Client: The target is a polymerase nucleotidyl transferase domain-containing protein.

Its sequence: MPPLPFDVDRLITLCQAHHVCKIGLFGSMARGEATDNSDIDLVVTFDRPTSLLACIALEQALAAALDRPVDLLTEGAISPYLRNDILSELKIIYDANQDSQKLDFVNHEKIQ

The starting nanobody: EVQLVESGGGLVQAGGSLRLSCVASGITISKESMAWYRQPPGNERDWVATIWGGRTVYADSVKGRFTVSRDNAKNTLYLQMNSLEPEDTATYYCWDVDSEIWGQGTLVTVSS

Backbone model:
């Protein structure tokens, strides 16, 4: 995985605080074409209903934490004309199910 | 009904310190993801810090100078601000992620 020009742990931590359970990266950073001026383009999944204003608050926090503009989308907000392109390049950088599966694996070792 | 009331703002010289308080009602702050935001005069609201679980994340511009803490017995969130700079001049808001409620804000003015 090519290194990303921003602090991925900060991204994940802030998203977790906002009840995000899945984070996908798209755009120039997912394609390996990012420059110093590239935006961060994200598709996120929340584990609960989330208002537009709360999404804006998270977007503001991410932009400040990562020191560059962030475009934060939910899957339902993706333009139908761009949906196939966005989803085809999407790189999943956080998925709470994978963290749950990792914890389950550790627990199975302890039972043995 | 959720209410958040900020206090502790005022005029302070550069290099000085202030402690802001955010008294919460209608929620239990120990169970919440909460954040501090600020709005400099004539500018958009900026993220300052988020506290979630046992973790706190800070904007780079305040890291090492600002500290978030909670007093669960008083249901109060604090922002300790040290080494204040004129760029820290803003109205400071606390915000609760789940209820999406903002406080009314407290003005901090840092003079050179």
């Amino acid at each position: 995985m090519p290194p990303l020009p921003f602090d991925v742990d900060r991204l994940i931590t802030l998203c977790q605080a906002h009840h995000v359970c899945k984070i996908g990266l798209f755009g120039s950073m997912a394609r390996g074409e990012a420059t110093d001026n590239s935006d961060i383009d994200l598709v996120v999944t929340f584990d609960r209903p989330t208002s537009l204003l709360a999404c804006i608050a998270l977007e503001q926090a991410l932009a400040a934490a990562l020191d560059r503009p962030v475009d934060l989308l939910t899957e339902g907000a993706i333009s139908p004309y761009l949906r196939n392109d966005i989803l085809s390049e999407l790189k999943i950088i956080y998925d709470a199910n994978q963290d749950s599966q990792k914890l389950d694996f550790v627990n199975h070792e302890k039972i043995q | 009904e959720v209410q958040l009331v900020e206090s502790g703002g005022g005029l302070v010289q550069a290099g000085g310190s202030l402690r802001l308080s955010c008294v919460a009602s209608g929620i239990t702050i120990s169970k919440e993801s909460m954040a501090w935001y600020r709005q400099p005069p004539g500018n958009e609201r900026d993220w300052v810090a988020t506290i979630w679980g046992g973790r706190t994340v800070y904007a780079d511009s305040v890291k090492g100078r600002f500290t978030v803490s909670r007093d669960n017995a008083k249901n109060t969130l604090y922002l300790q601000m040290n080494s204040l700079e004129p760029e820290d001049t803003a109205t400071y808001y606390c915000w609760d992620v789940d209820s999406e409620i903002w406080g009314q804000g407290t003005l901090v003015t840092v003079s050179s």

Consultant: Every structure and outcome we discuss is computed, and none is measured.

Client: Numbering sequentially along each chain, the first round puts valine in place of the binder's Ile29. What happens?

Consultant: The score is about level, so the starting design remains our reference, the best so far. Neither side chain at this CDR1 position makes steady contact with the target, which probably explains the indifference.

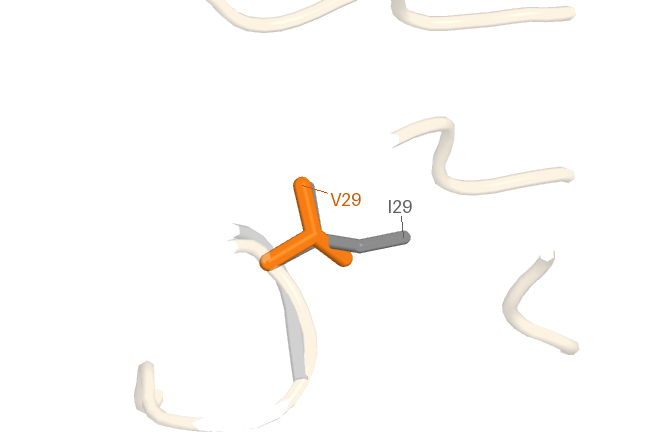
Valine (orange) in place of Ile29 (gray), with target residues, blue in other close-ups, too distant to draw. Here and below, any dashes link polar atoms that lie close in one sampled model; the text counts only contacts that most of the models share.

Client: What about phenylalanine in place of Tyr58, in CDR2?

Consultant: The calculation has no real preference, and the reference stays. Both residues hydrogen-bond to target Arg10 through their backbone, so the tyrosine hydroxyl appears dispensable.

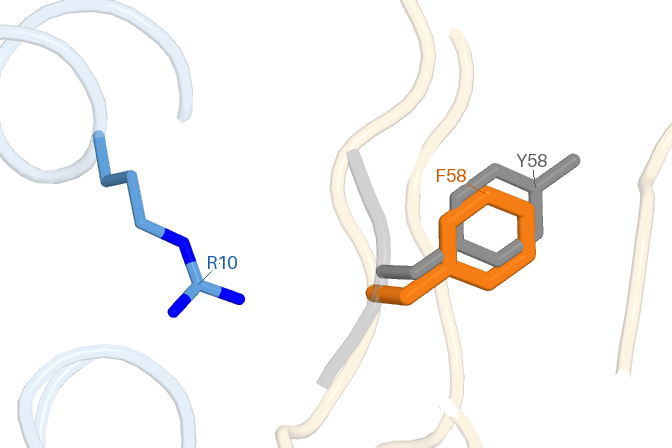
Phenylalanine in place of Tyr58, with target Arg10.

Client: And glutamate in place of Tyr58?

Consultant: That is predicted to improve binding and becomes the reference. The backbone bond to target Arg10 persists, and a negative charge plausibly suits that arginine. Binder Val57 gains packing against target Arg10 and Leu14, while binder Asp60 trades its salt bridge with Arg10 for a backbone bond to target Ala64. Binder Tyr37 lets go of target Ala57.

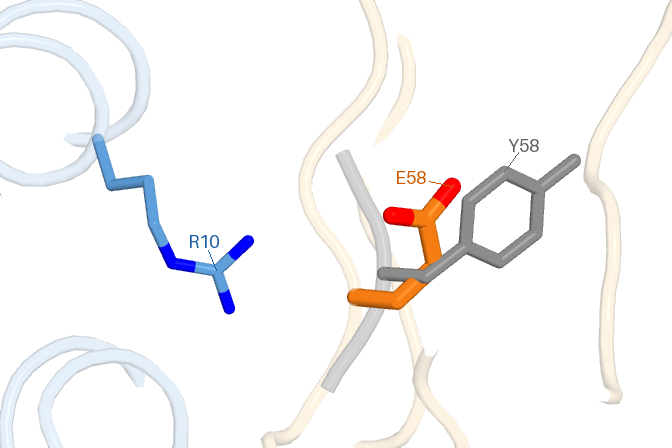
Glutamate in place of Tyr58, with target Arg10.

Client: Next is arginine in place of Val57, also in CDR2.

Consultant: The calculation strongly disfavors it. Valine nestles against target Arg10, Thr13 and Leu14 on a helix, whereas the variant cannot be placed reliably on the target. A long, positive side chain probably crowds this spot and repels Arg10.

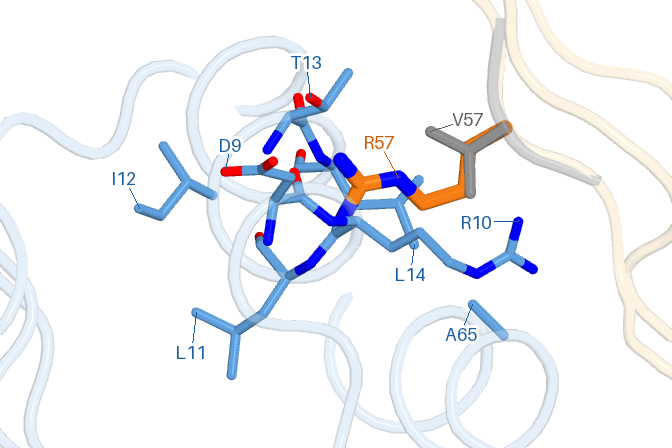
Arginine in place of Val57, laid onto the earlier design's pose, with target residues including Arg10, Thr13 and Leu14.

Client: How does threonine in place of Arg55 fare?

Consultant: It is far inferior by the score. This CDR2 arginine lies against target Thr13 and hydrogen-bonds to target Gln16; threonine only grazes target Arg10. The binder shifts, making some new contacts, but its framework Trp47 loses target Leu14 and Ala65. Arginine's reach may help hold the orientation.

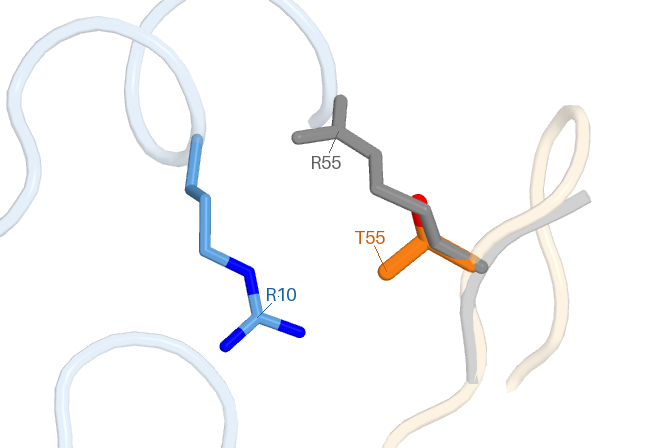
Threonine in place of Arg55, with the old binder laid onto the new pose and target Arg10 drawn.

Client: What does lysine in place of Ser33 do in CDR1?

Consultant: It is predicted to impair binding severely. Serine rests on target Ala17 and hydrogen-bonds to its backbone. With lysine, no dependable binding arrangement emerges, suggesting too little room so close to the helix.

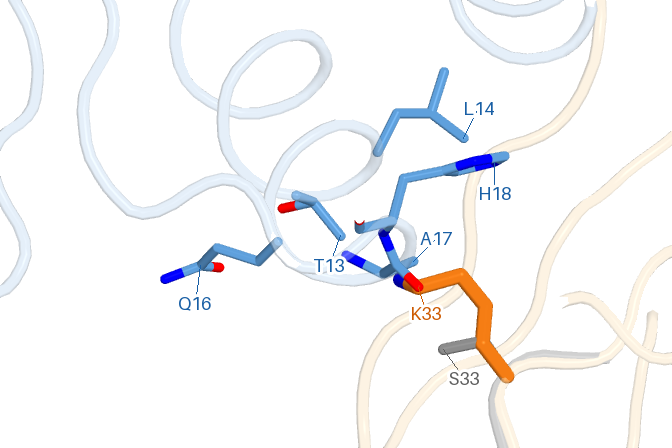
Lysine in place of Ser33, laid onto the earlier design's pose, with target residues including Gln16, Ala17 and His18.

Client: This round pairs leucine in place of Met34 with aspartate in place of Gly53.

Consultant: The pair is favored by the calculation, and both changes enter the reference. Neither position, in CDR1 and CDR2 respectively, touches the target steadily before or after. The contacts don't explain the gain, and neither change can be credited alone.

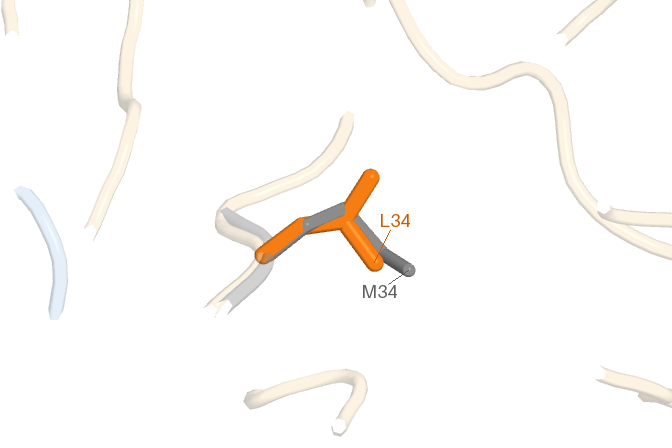
Leucine in place of Met34, with no target residue near enough to draw.

Client: And lysine in place of Glu100, in CDR3?

Consultant: By the score, it is much inferior. Glutamate hydrogen-bonds to target Ser51, while lysine finds no lasting partner. Binder Val97 and Asp98 also lose their packing against target His18 and His19, respectively, so reversing the charge seems to unsettle the loop.

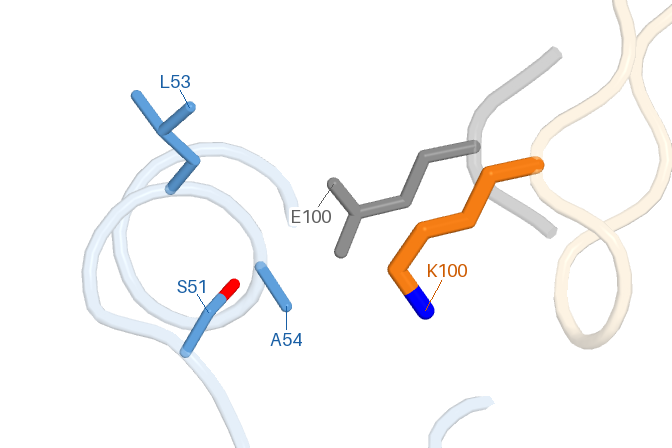
Lysine in place of Glu100, with target Ser51, Leu53 and Ala54.

Client: Now take phenylalanine in place of Glu58, with serine in place of Asp98.

Consultant: Together they are heavily disfavored by the calculation. Phenylalanine keeps the backbone bond to target Arg10. In CDR3, serine still hydrogen-bonds to target His19 but lacks aspartate's packing there. Binder Asp60 swings back from target Ala64 to Arg10, and binder Arg55 loses its bond to target Gln16. Earlier rounds suggest that giving up glutamate contributes, but serine's share is unknown.

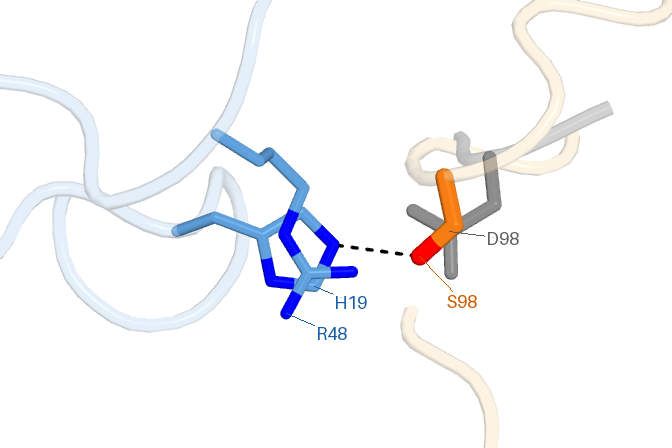
Serine in place of Asp98, with target His19 and Arg48.

Client: What about threonine in place of Ser33?

Consultant: It is predicted to impair binding greatly. Threonine preserves both contacts with target Ala17, yet binder Arg55 loses its bond to target Gln16, and binder Val57 leaves target Arg10 and Thr13. Binder Tyr37 and Asp60 regain their starting contacts. The extra methyl group may nudge CDR2 out of position.

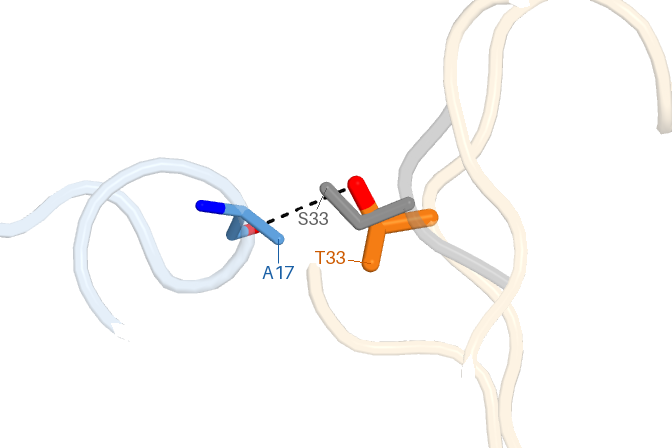
Threonine in place of Ser33, with target Ala17.

Client: Then comes histidine in place of Trp52, in CDR2.

Consultant: This design is superior by the score and becomes the reference. Histidine lies against target Gln16 and Ala17, as tryptophan does. Binder Ser33 and Glu100 lose their hydrogen bonds to target Ala17 and Ser51, and binder Asp98 loses its packing against target His19. The smaller ring may fit the helix more comfortably, though the contacts alone don't account for the gain.

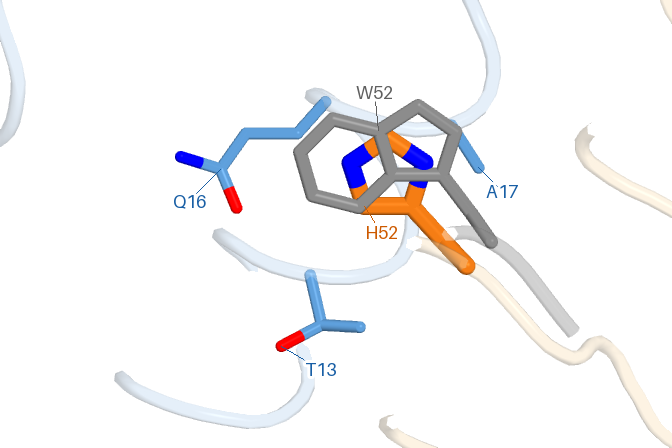
Histidine in place of Trp52, with target Thr13, Gln16 and Ala17.

Client: How about leucine in place of Val57?

Consultant: The calculation disfavors it by a wide margin. Of valine's target partners, Arg10, Thr13 and Leu14, leucine retains only Thr13. Binder Arg55 moves its hydrogen bond from target Gln16 to Thr13, and binder Asp60 loses its bond to target Ala64. Taken with the arginine result, this suggests a size limit even for uncharged side chains.

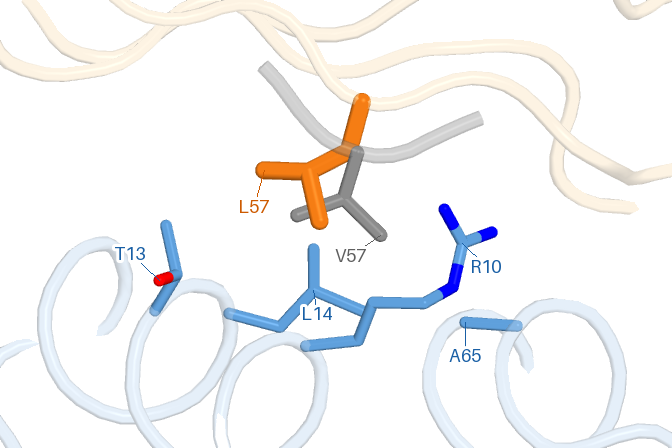
Leucine in place of Val57, with target Arg10, Thr13, Leu14 and Ala65.

Client: What follows from arginine in place of Glu58 plus aspartate in place of Ala59?

Consultant: These CDR2 changes are predicted to impair binding sharply. Position 58 loses its backbone bond to target Arg10 and merely brushes that residue and target Ala65; position 59 has only glancing contact either way. Binder Asp60 again exchanges target Ala64 for Arg10. Repulsion between the arginines is plausible, but the two changes are not separated.

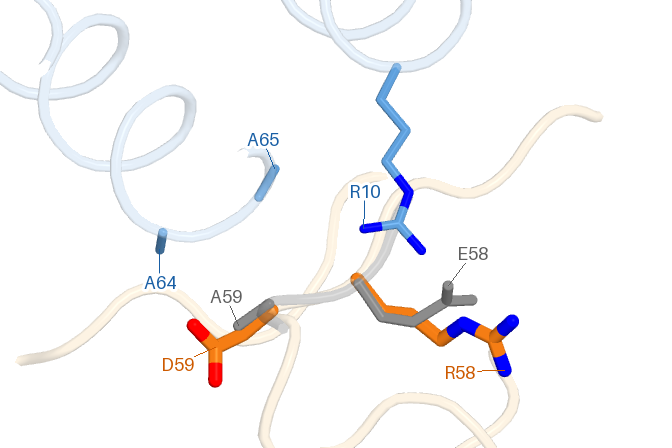
Arginine in place of Glu58 and aspartate in place of Ala59, with target Arg10, Ala64 and Ala65.

Client: And tyrosine in place of Ser33?

Consultant: It is far inferior by the score. Serine still sits against target Ala17 in the reference, whereas tyrosine yields no trustworthy placement. All three replacements tried here are larger than serine, which points to limited space.

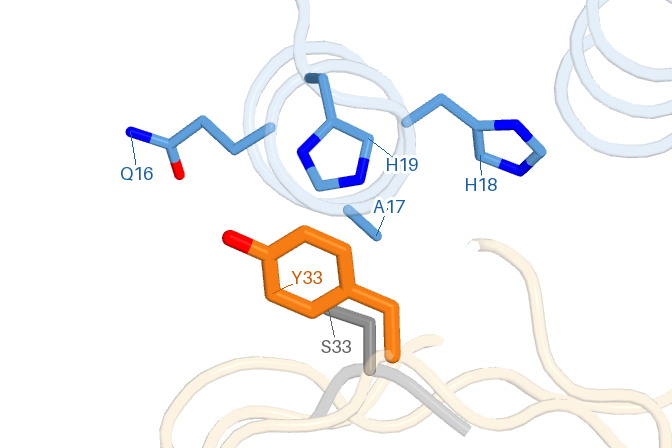
Tyrosine in place of Ser33, laid onto the earlier design's pose, with target Gln16, Ala17, His18 and His19.

Client: What does isoleucine in place of Val97 do in CDR3?

Consultant: Predicted binding is essentially unchanged, so the reference keeps valine. Isoleucine maintains the contact with target His18 and also reaches target Ala17, while binder Asp98 regains packing against target His19. There seems to be room for the extra carbon, but no clear reward.

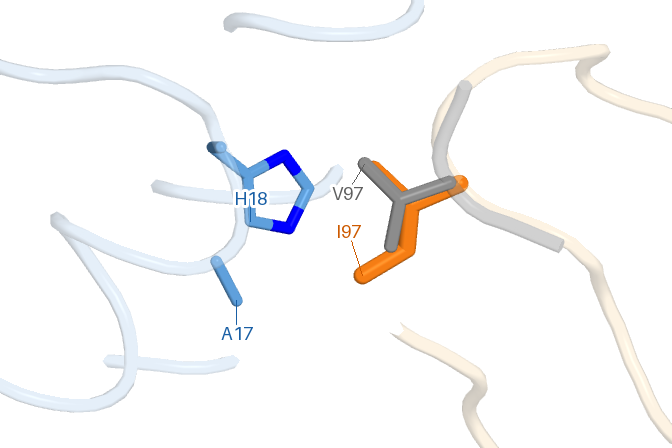
Isoleucine in place of Val97, with target Ala17 and His18.

Client: How about tyrosine in place of Asp98 together with alanine in place of Glu100?

Consultant: That combination is strongly disfavored by the calculation. Tyrosine leans on target His19 and Arg48 but gives up aspartate's hydrogen bond to His19. Alanine loses glutamate's faint contact with target Ser51 and Ala54. Removing two negative charges from a loop near Arg48 may be costly, though neither change is isolated.

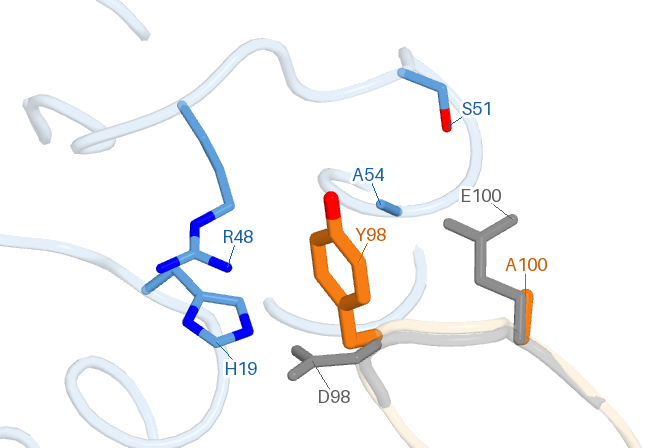
Tyrosine in place of Asp98 and alanine in place of Glu100, with target His19, Arg48, Ser51 and Ala54.

Client: Which design is best overall?

Consultant: The one carrying Leu34, His52, Asp53 and Glu58. It is far superior to the start by the score, and its interface is predicted with confidence.

Its sequence: EVQLVESGGGLVQAGGSLRLSCVASGITISKESLAWYRQPPGNERDWVATIHDGRTVEADSVKGRFTVSRDNAKNTLYLQMNSLEPEDTATYYCWDVDSEIWGQGTLVTVSS

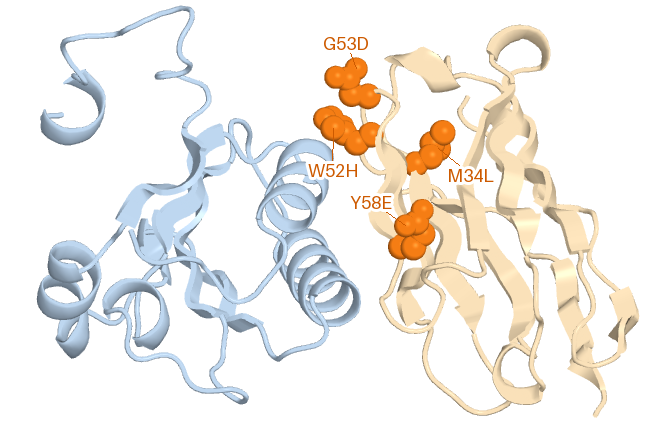
The whole final complex, with the target pale blue, the binder pale orange and side chains that differ from the start as orange spheres.

Client: So what does this target want from a binder?

Consultant: The predictions favor compact side chains against its helix from Arg10 to His18: binder Ser33 on target Ala17, His52 on target Gln16 and Ala17, and Val57 on target Arg10, Thr13 and Leu14. Around them, they favor the binder's long Arg55 reaching target Gln16, and acidic Glu58 near target Arg10. Leu34 and Asp53 are supported only as a pair.

In CDR3, valine or isoleucine at 97 suits target His18. The predictions support keeping Asp98, which hydrogen-bonds to target His19, and Glu100, although Asp98 is never changed alone. Binder Trp47 covers the hydrophobic patch of target Leu14, Ala61, Ala64 and Ala65, while binder Thr50, Asp60, Lys63 and Trp95 add further contacts; alternatives at these positions are untested.

The calculation argues against extra bulk at binder positions 33 and 57, a short side chain at 55, and positive charge at 100 and possibly 58. Nor does it reward every added bond: the salt bridge from binder Asp60 to target Arg10 returns in several disfavored variants and is absent from the best design.